Binder design against the vacuolar H+-transporting two-sector ATPase F subunit

Target sequence: MERALVVGRDLFVDLWSLLGFEPIECPHPKAFGSIWNTLIEEDVSLVLLEERWFSQVPEIFKRRIEKMTRPSWVVLPSFSLPEEGGSFDG

Starting binder sequence: MFEEKIKKFEEFLKKNGFTEEEIKEAIELQKELMEEIEGNKIIDEEKVIRIAKKLKDILSKKLKSQ

Backbone model:
Amino acid sequence: MERALVVGRDLFVDLWSLLGFEPIECPHPKAFGSIWNTLIEEDVSLVLLEERWFSQVPEIFKRRIEKMTRPSWVVLPSFSLPEEGGSFDG
Amino acid sequence: MFEEKIKKFEEFLKKNGFTEEEIKEAIELQKELMEEIEGNKIIDEEKVIRIAKKLKDILSKKLKSQ
């Protein structure tokens, strides 16, 4: 059975999980190494990555991902409520 | 399992006030996406991206209404 996983911030993960993706908890992208072995399991065909979250993942893992033919790694925009207008109150 | 996830997504859309047309389109996109994953060992990444962006566009119409 092929598995499709999703990693990112809570909102991204919750919405894609609702669509049928398996959520993988990793709130801190710098800790990407802690979930690496899960993401590359043999039955994993696709990993969805939230763009803003993934941009903070250590470069060594980004280079590893670039060399892999499986799973597929797809980076998607954040699935957030509209915060248009640029500056958020913070 | 596939159909259970479709029903849960449909219920979510109904609870959040999406129109029947929006629900139909979103469910068709969900099915197309899951079929790509289930049917292929090698995923067409561009197709996944296109479907995902369309889903985001639909969901953004109502999820940002408040």
């Amino acid at each position: 059975m092929e598995r499709a996983l999703v990693v990112g911030r809570d909102l991204f993960v919750d919405l894609w999980s609702l669509l049928g993706f398996e959520p993988i908890e990793c709130p801190h992208p710098k800790a990407f190494g802690s979930i690496w072995n899960t993401l590359i399991e043999e039955d994993v065909s696709l990993v969805l990555l939230e763009e803003r979250w993934f941009s903070q993942v250590p470069e060594i893992f980004k280079r590893r991902i670039e060399k892999m033919t499986r799973p597929s790694w797809v980076v998607l925009p954040s699935f957030s409520l509209p915060e248009e207008g640029g500056s958020f109150d913070g | 399992m596939f159909e259970e996830k479709i029903k849960k997504f449909e219920e979510f859309l109904k609870k959040n006030g999406f129109t029947e047309e929006e629900i139909k389109e979103a469910i068709e996109l969900q099915k197309e996406l899951m079929e790509e994953i289930e049917g292929n060992k090698i995923i067409d990444e561009e197709k996944v991206i296109r479907i995902a962006k369309k889903l985001k566009d639909i969901l953004s119409k109502k999820l940002k209404s408040q």

All structures and binding outcomes here are computed predictions, not measurements.

1. Q: Up, down, or flat: where does predicted binding go with the binder changes V48Y and K53W? A: Flat. In helix 3, V48 rests against target L46 and V74. The larger Y48 hydrogen-bonds to target W16 and lies against it and L76, P77 and F79, with the binder docked differently. Position 53, in the same helix, makes no lasting contact as either lysine or tryptophan. The mutant seems to trade one workable fit for another, so the starting design remains the parent, the best design so far on which each mutant is built.

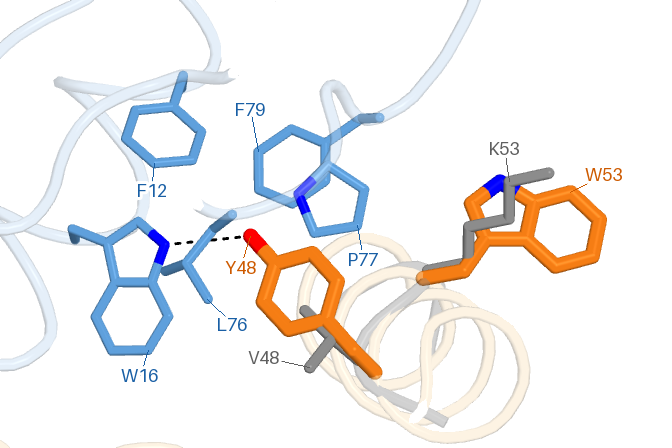
V48Y and K53W with target F12, W16, L76, P77 and F79, the old binder laid onto the new pose, with old side chains gray, new ones orange and target residues blue. In every panel, a dashed line is a polar contact in that particular model; a bond that most other predictions lack is treated as absent in the text.

2. Q: Is predicted binding preserved, improved, or reduced following M34I? A: Reduced. From helix 2, M34 reaches target G20 and F21, whereas I34 only grazes target L19. Binder V48 also loses its contact with target V74. The shorter, branched isoleucine probably cannot follow methionine's path across this surface. M34 stays.

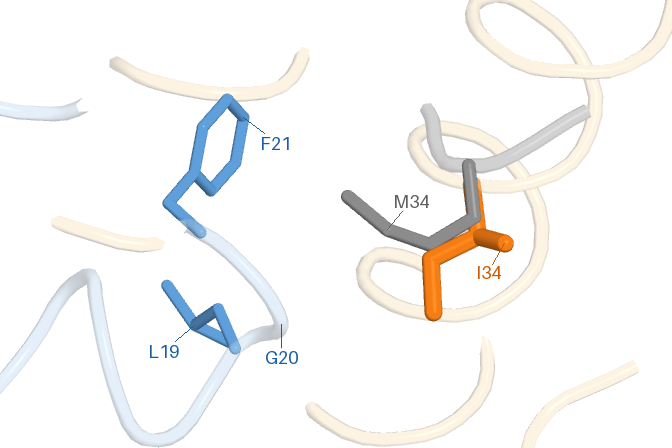
M34I with target L19, G20 and F21.

3. Q: Are I37N and K64N together good or bad news for binding? A: Bad news: predicted binding suffers. I37, in helix 2, fits into a nonpolar patch formed by target A4, F21 and L46, while K64, near the end of helix 3, just brushes target L81. The mutant cannot be placed reliably on the target. A polar asparagine in that patch is a plausible cause, though this pair alone cannot separate the two changes. The parent stands.

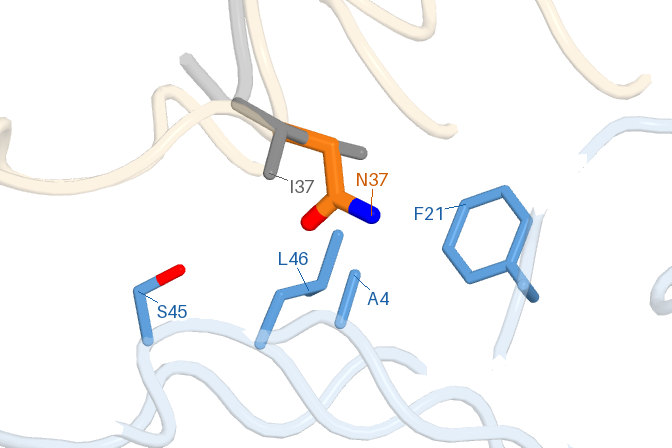
I37N laid onto the parent's pose, with target A4, F21, S45 and L46.

4. Q: Do F9T and E45G build on or undermine what the parent does well? A: They undermine its predicted binding. F9, in helix 1, covers target L18 and L19, and E45, in helix 3, leans on target S72 and V74. No dependable arrangement emerges for the mutant. Threonine offers much less nonpolar surface than phenylalanine, and glycine removes a side chain and tends to loosen helices, so either could be responsible. Neither is kept.

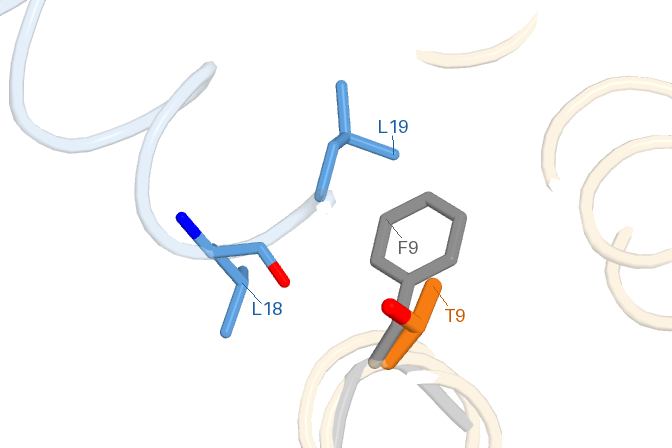
F9T laid onto the parent's pose, with target L18 and L19.

5. Q: What is the predicted effect of L33I on binding? A: Neutral. Leucine and isoleucine at this helix 2 position both sit against target W16 and F21. They share the same size and nonpolar character, and these aromatic neighbours apparently accept either branching pattern. With nothing gained, the parent keeps L33.

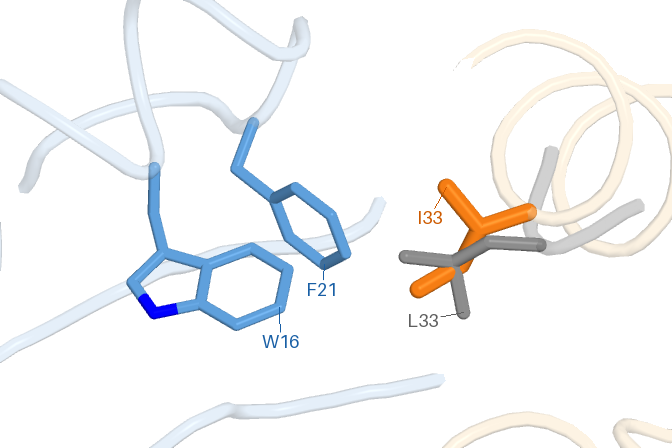
L33I with target W16 and F21.

6. Q: What do K53A and K64N do to the modelled strength of the complex? A: They strengthen it. Both lie in helix 3. Position 53 has no consistent partner before or after, and N64 lightly touches target L81, P82 and E83, where K64 brushed only L81. Such faint contacts do not explain the gain, and neither change can be credited alone. The result does point to I37N as the likelier problem in mutant 3. Both changes pass into the new parent.

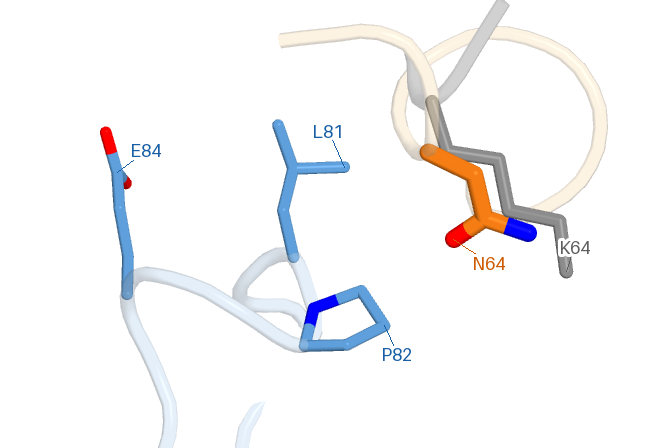
K64N with target L81, P82 and E84.

7. Q: Up, down, or flat: how does N64A move predicted binding? A: Flat. Alanine gives up the glancing contacts between the end of helix 3 and target L81, P82 and E83 at no evident cost. The previous gain therefore probably owes little to those contacts, and may come from removing one or both lysines or from having alanine at 53. N64 stays.

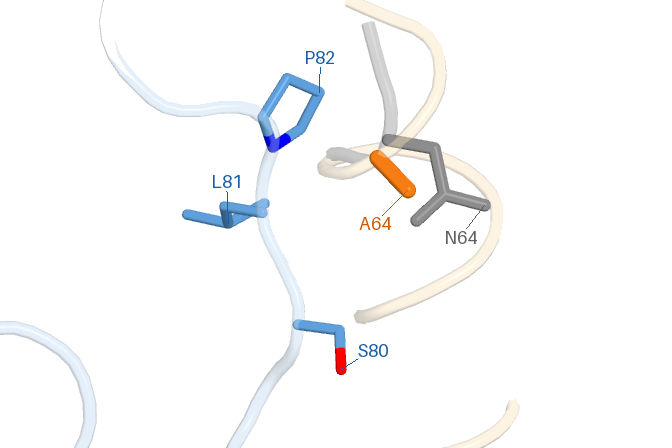
N64A with target S80, L81 and P82.

8. Q: Following L33D, is predicted binding preserved, improved, or reduced? A: Greatly reduced. The helix 2 leucine lies against target W16 and F21, and with aspartate the binder finds no convincing position. Burying a charge against these rings would strip away its water without supplying an opposite charge. Since isoleucine is tolerated, the position seems to need nonpolar bulk more than one exact shape. L33 is retained.

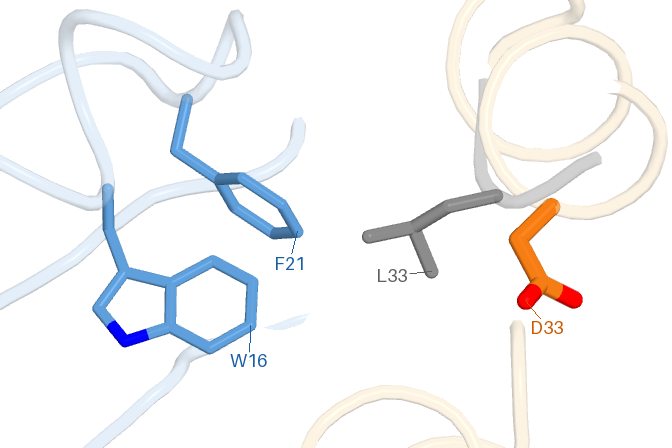
L33D laid onto the parent's pose, with target W16 and F21.

9. Q: Is L63W good or bad news for binding? A: Neither: predicted binding is about the same. Late in helix 3, L63 contacts target L81, and the broader tryptophan reaches target F79 as well. Extra contact with this target loop brings no clear benefit here, perhaps because it lies at the edge of the interface. The parent keeps L63.

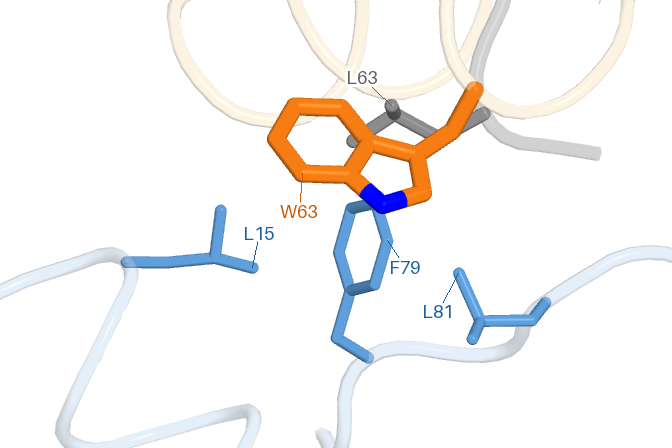
L63W with target L15, F79 and L81.

10. Q: Do Q30F and A52I build on or undermine the parent's hold on the target? A: They severely undermine it in the prediction. In helix 2, Q30 touches target L19 and hydrogen-bonds to its backbone; F30 touches target L18 and L19 but cannot make that bond. In helix 3, the small A52 fits against target W16 and L76, whereas I52 meets target F21, L48 and L76. The binder shifts: its loop gains hydrogen bonds to target E2, its K5 moves from target G20 to L18, and its F9 and F12 lose that leucine. The missing glutamine bond, crowding at 52, or both could explain the drop. Both changes are discarded.

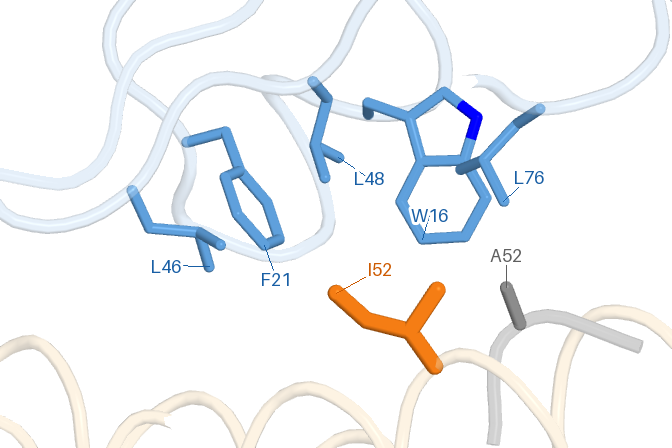
A52I with target W16, F21, L46, L48 and L76.

11. Q: Briefly, what is the predicted effect of K56Y on binding? A: Strongly positive. In the parent, K56 of helix 3 contacts only target F79, while tyrosine engages target W16, P77 and F79. An aromatic ring offers a broad face to other rings, including proline's, and probably suits this cluster better than a flexible, charged lysine. The binder also resettles. Its K5 leaves target G20 for L18 and a hydrogen bond to the S17 backbone. Binder F9 gains target L15, and binder F9 and F12 release target L18. This rearrangement may contribute too. The mutant becomes the parent.

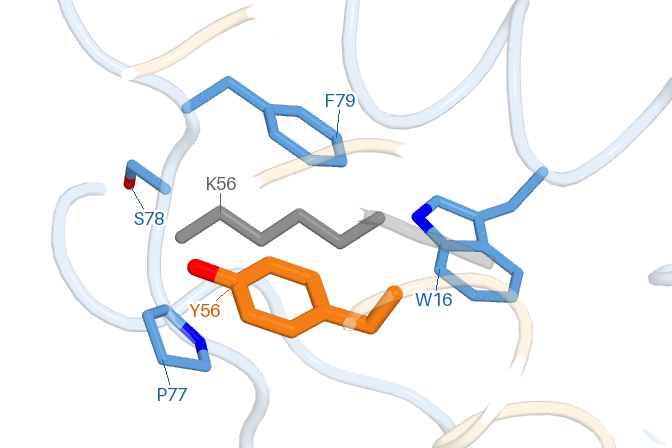
K56Y with target W16, P77, S78 and F79.

12. Q: What does I43R do to the computed strength of the complex? A: It weakens it. In the loop between helices 2 and 3, I43 lies along target E2, R3 and A4, and its backbone hydrogen-bonds to E2. Arginine holds none of these contacts. Binder N40 gains a backbone bond to target E2, but binder E45 loses target S45 and binder V48 loses target F21. A compact nonpolar side chain seems to seat this loop better than a long charged one, even with a target glutamate nearby. I43 stays.

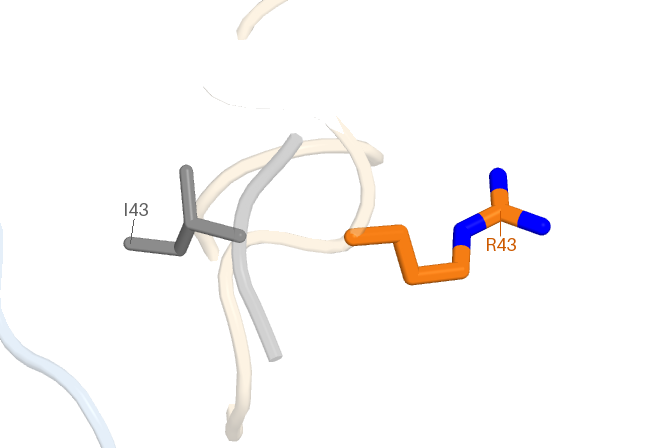
I43R with the old binder laid onto the new pose and no target residue near enough to draw.

13. Q: Up, down, or flat: how does L55P affect expected binding? A: Far down. L55 touches target L19 from the middle of helix 3, and the proline mutant has no trustworthy docked structure. Proline lacks the backbone NH that a helix needs, so it probably distorts the segment carrying binder A52 and Y56, besides removing the leucine. The change is dropped.

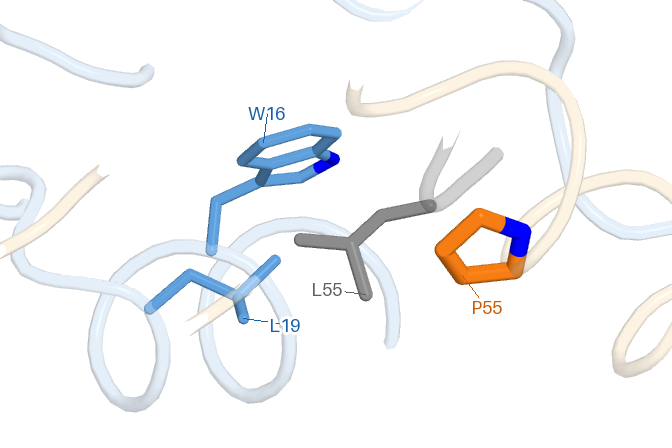
L55P with target W16 and L19.

14. Q: Does K8M leave predicted binding preserved, improved, or reduced? A: Preserved. Both side chains reach from helix 1 to target L18. Lysine's hydrocarbon stem can make much the same contact as methionine, which suggests that the charge matters little here. K8 remains.

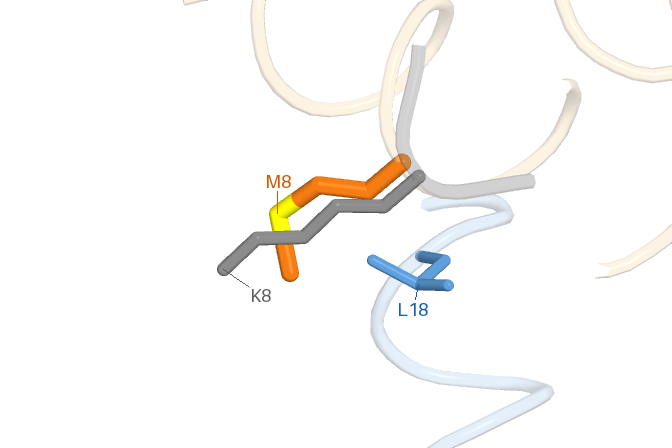
K8M with target L18.

15. Q: Is I37Q good or bad news for binding? A: Bad news: modelled binding falls. Glutamine keeps this helix 2 position's contacts with target A4, G20 and F21 and adds a hydrogen bond to the target L19 backbone. However, binder E45 now sits near target E2, bringing negative charges together. That repulsion and the cost of burying an amide may outweigh the new bond. The latter would also fit mutant 3, which has asparagine here. I37 is retained.

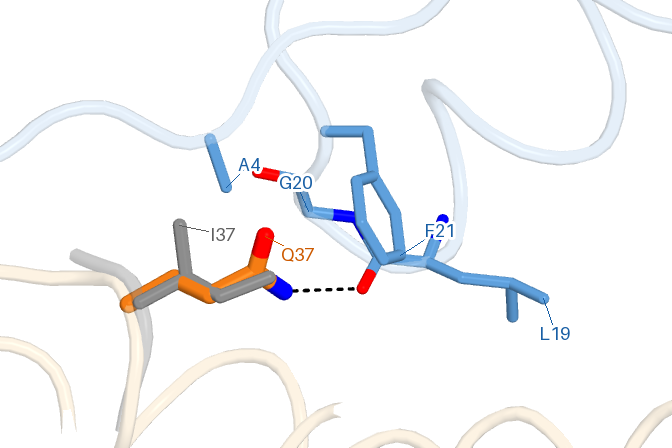
I37Q with target A4, L19, G20 and F21.

16. Q: Do M34Q and K41G build on or undermine what the parent does well? A: Neither: predicted binding keeps pace. In helix 2, M34's contact with target L19 gives way to a hydrogen bond from Q34 to the target L18 backbone, possibly an even trade. In the loop, position 41 bonds backbone to backbone with target E2, which glycine does just as lysine does. Neither change is carried forward.

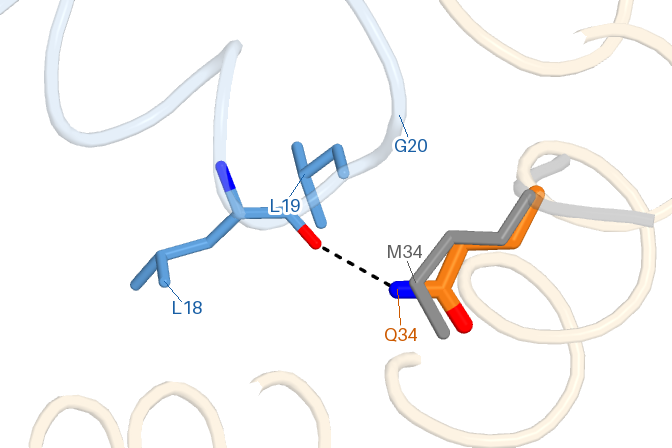
M34Q with target L18, L19 and G20.

The best design overall is mutant 11, which carries K53A, K56Y and K64N and is predicted to bind far better than the starting design.

Final sequence: MFEEKIKKFEEFLKKNGFTEEEIKEAIELQKELMEEIEGNKIIDEEKVIRIAAKLYDILSKKLNSQ

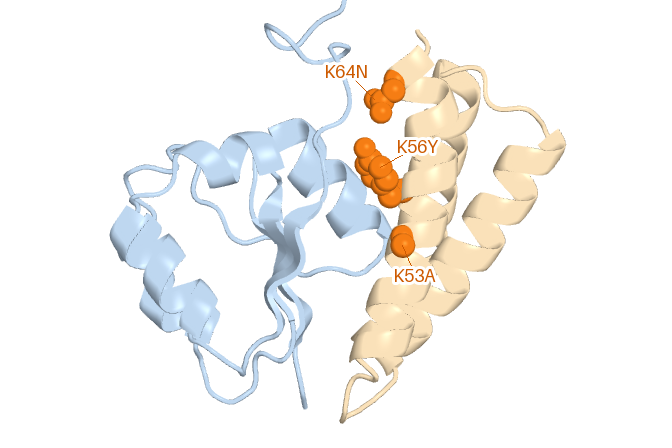
The whole final complex, with the target pale blue, the binder pale orange and the side chains changed by K53A, K56Y and K64N as orange spheres.

For this target, the predictions favor a mostly nonpolar binder face with hydrogen bonds around its rim. The clearest gain comes from tyrosine at binder position 56, against target W16, P77 and F79. The predictions also favor leucine or isoleucine at 33 beside target F21, isoleucine at 37 over target A4, G20 and F21, and isoleucine at 43 along target E2 to A4. Leucine at 55 meets target L19 and suits the helix. Binder F9, Q30, E45 and the small A52 look worth keeping, though each is tested only in a pair.

Binder positions 8, 41, 63 and 64 accept the alternatives M8, G41, W63 and A64 without predicted gain. In the final complex, however, N64 hydrogen-bonds to target S80, a contact it lacks when alanine is tried. Position 34 accepts glutamine alongside K41G, but fares worse with isoleucine in the starting pose.

The predictions argue against a negative charge at binder position 33, polar amides at 37, arginine at 43 and proline within helix 3. An added contact or hydrogen bond is not enough by itself: they favor side chains whose chemistry matches the target surface they cover.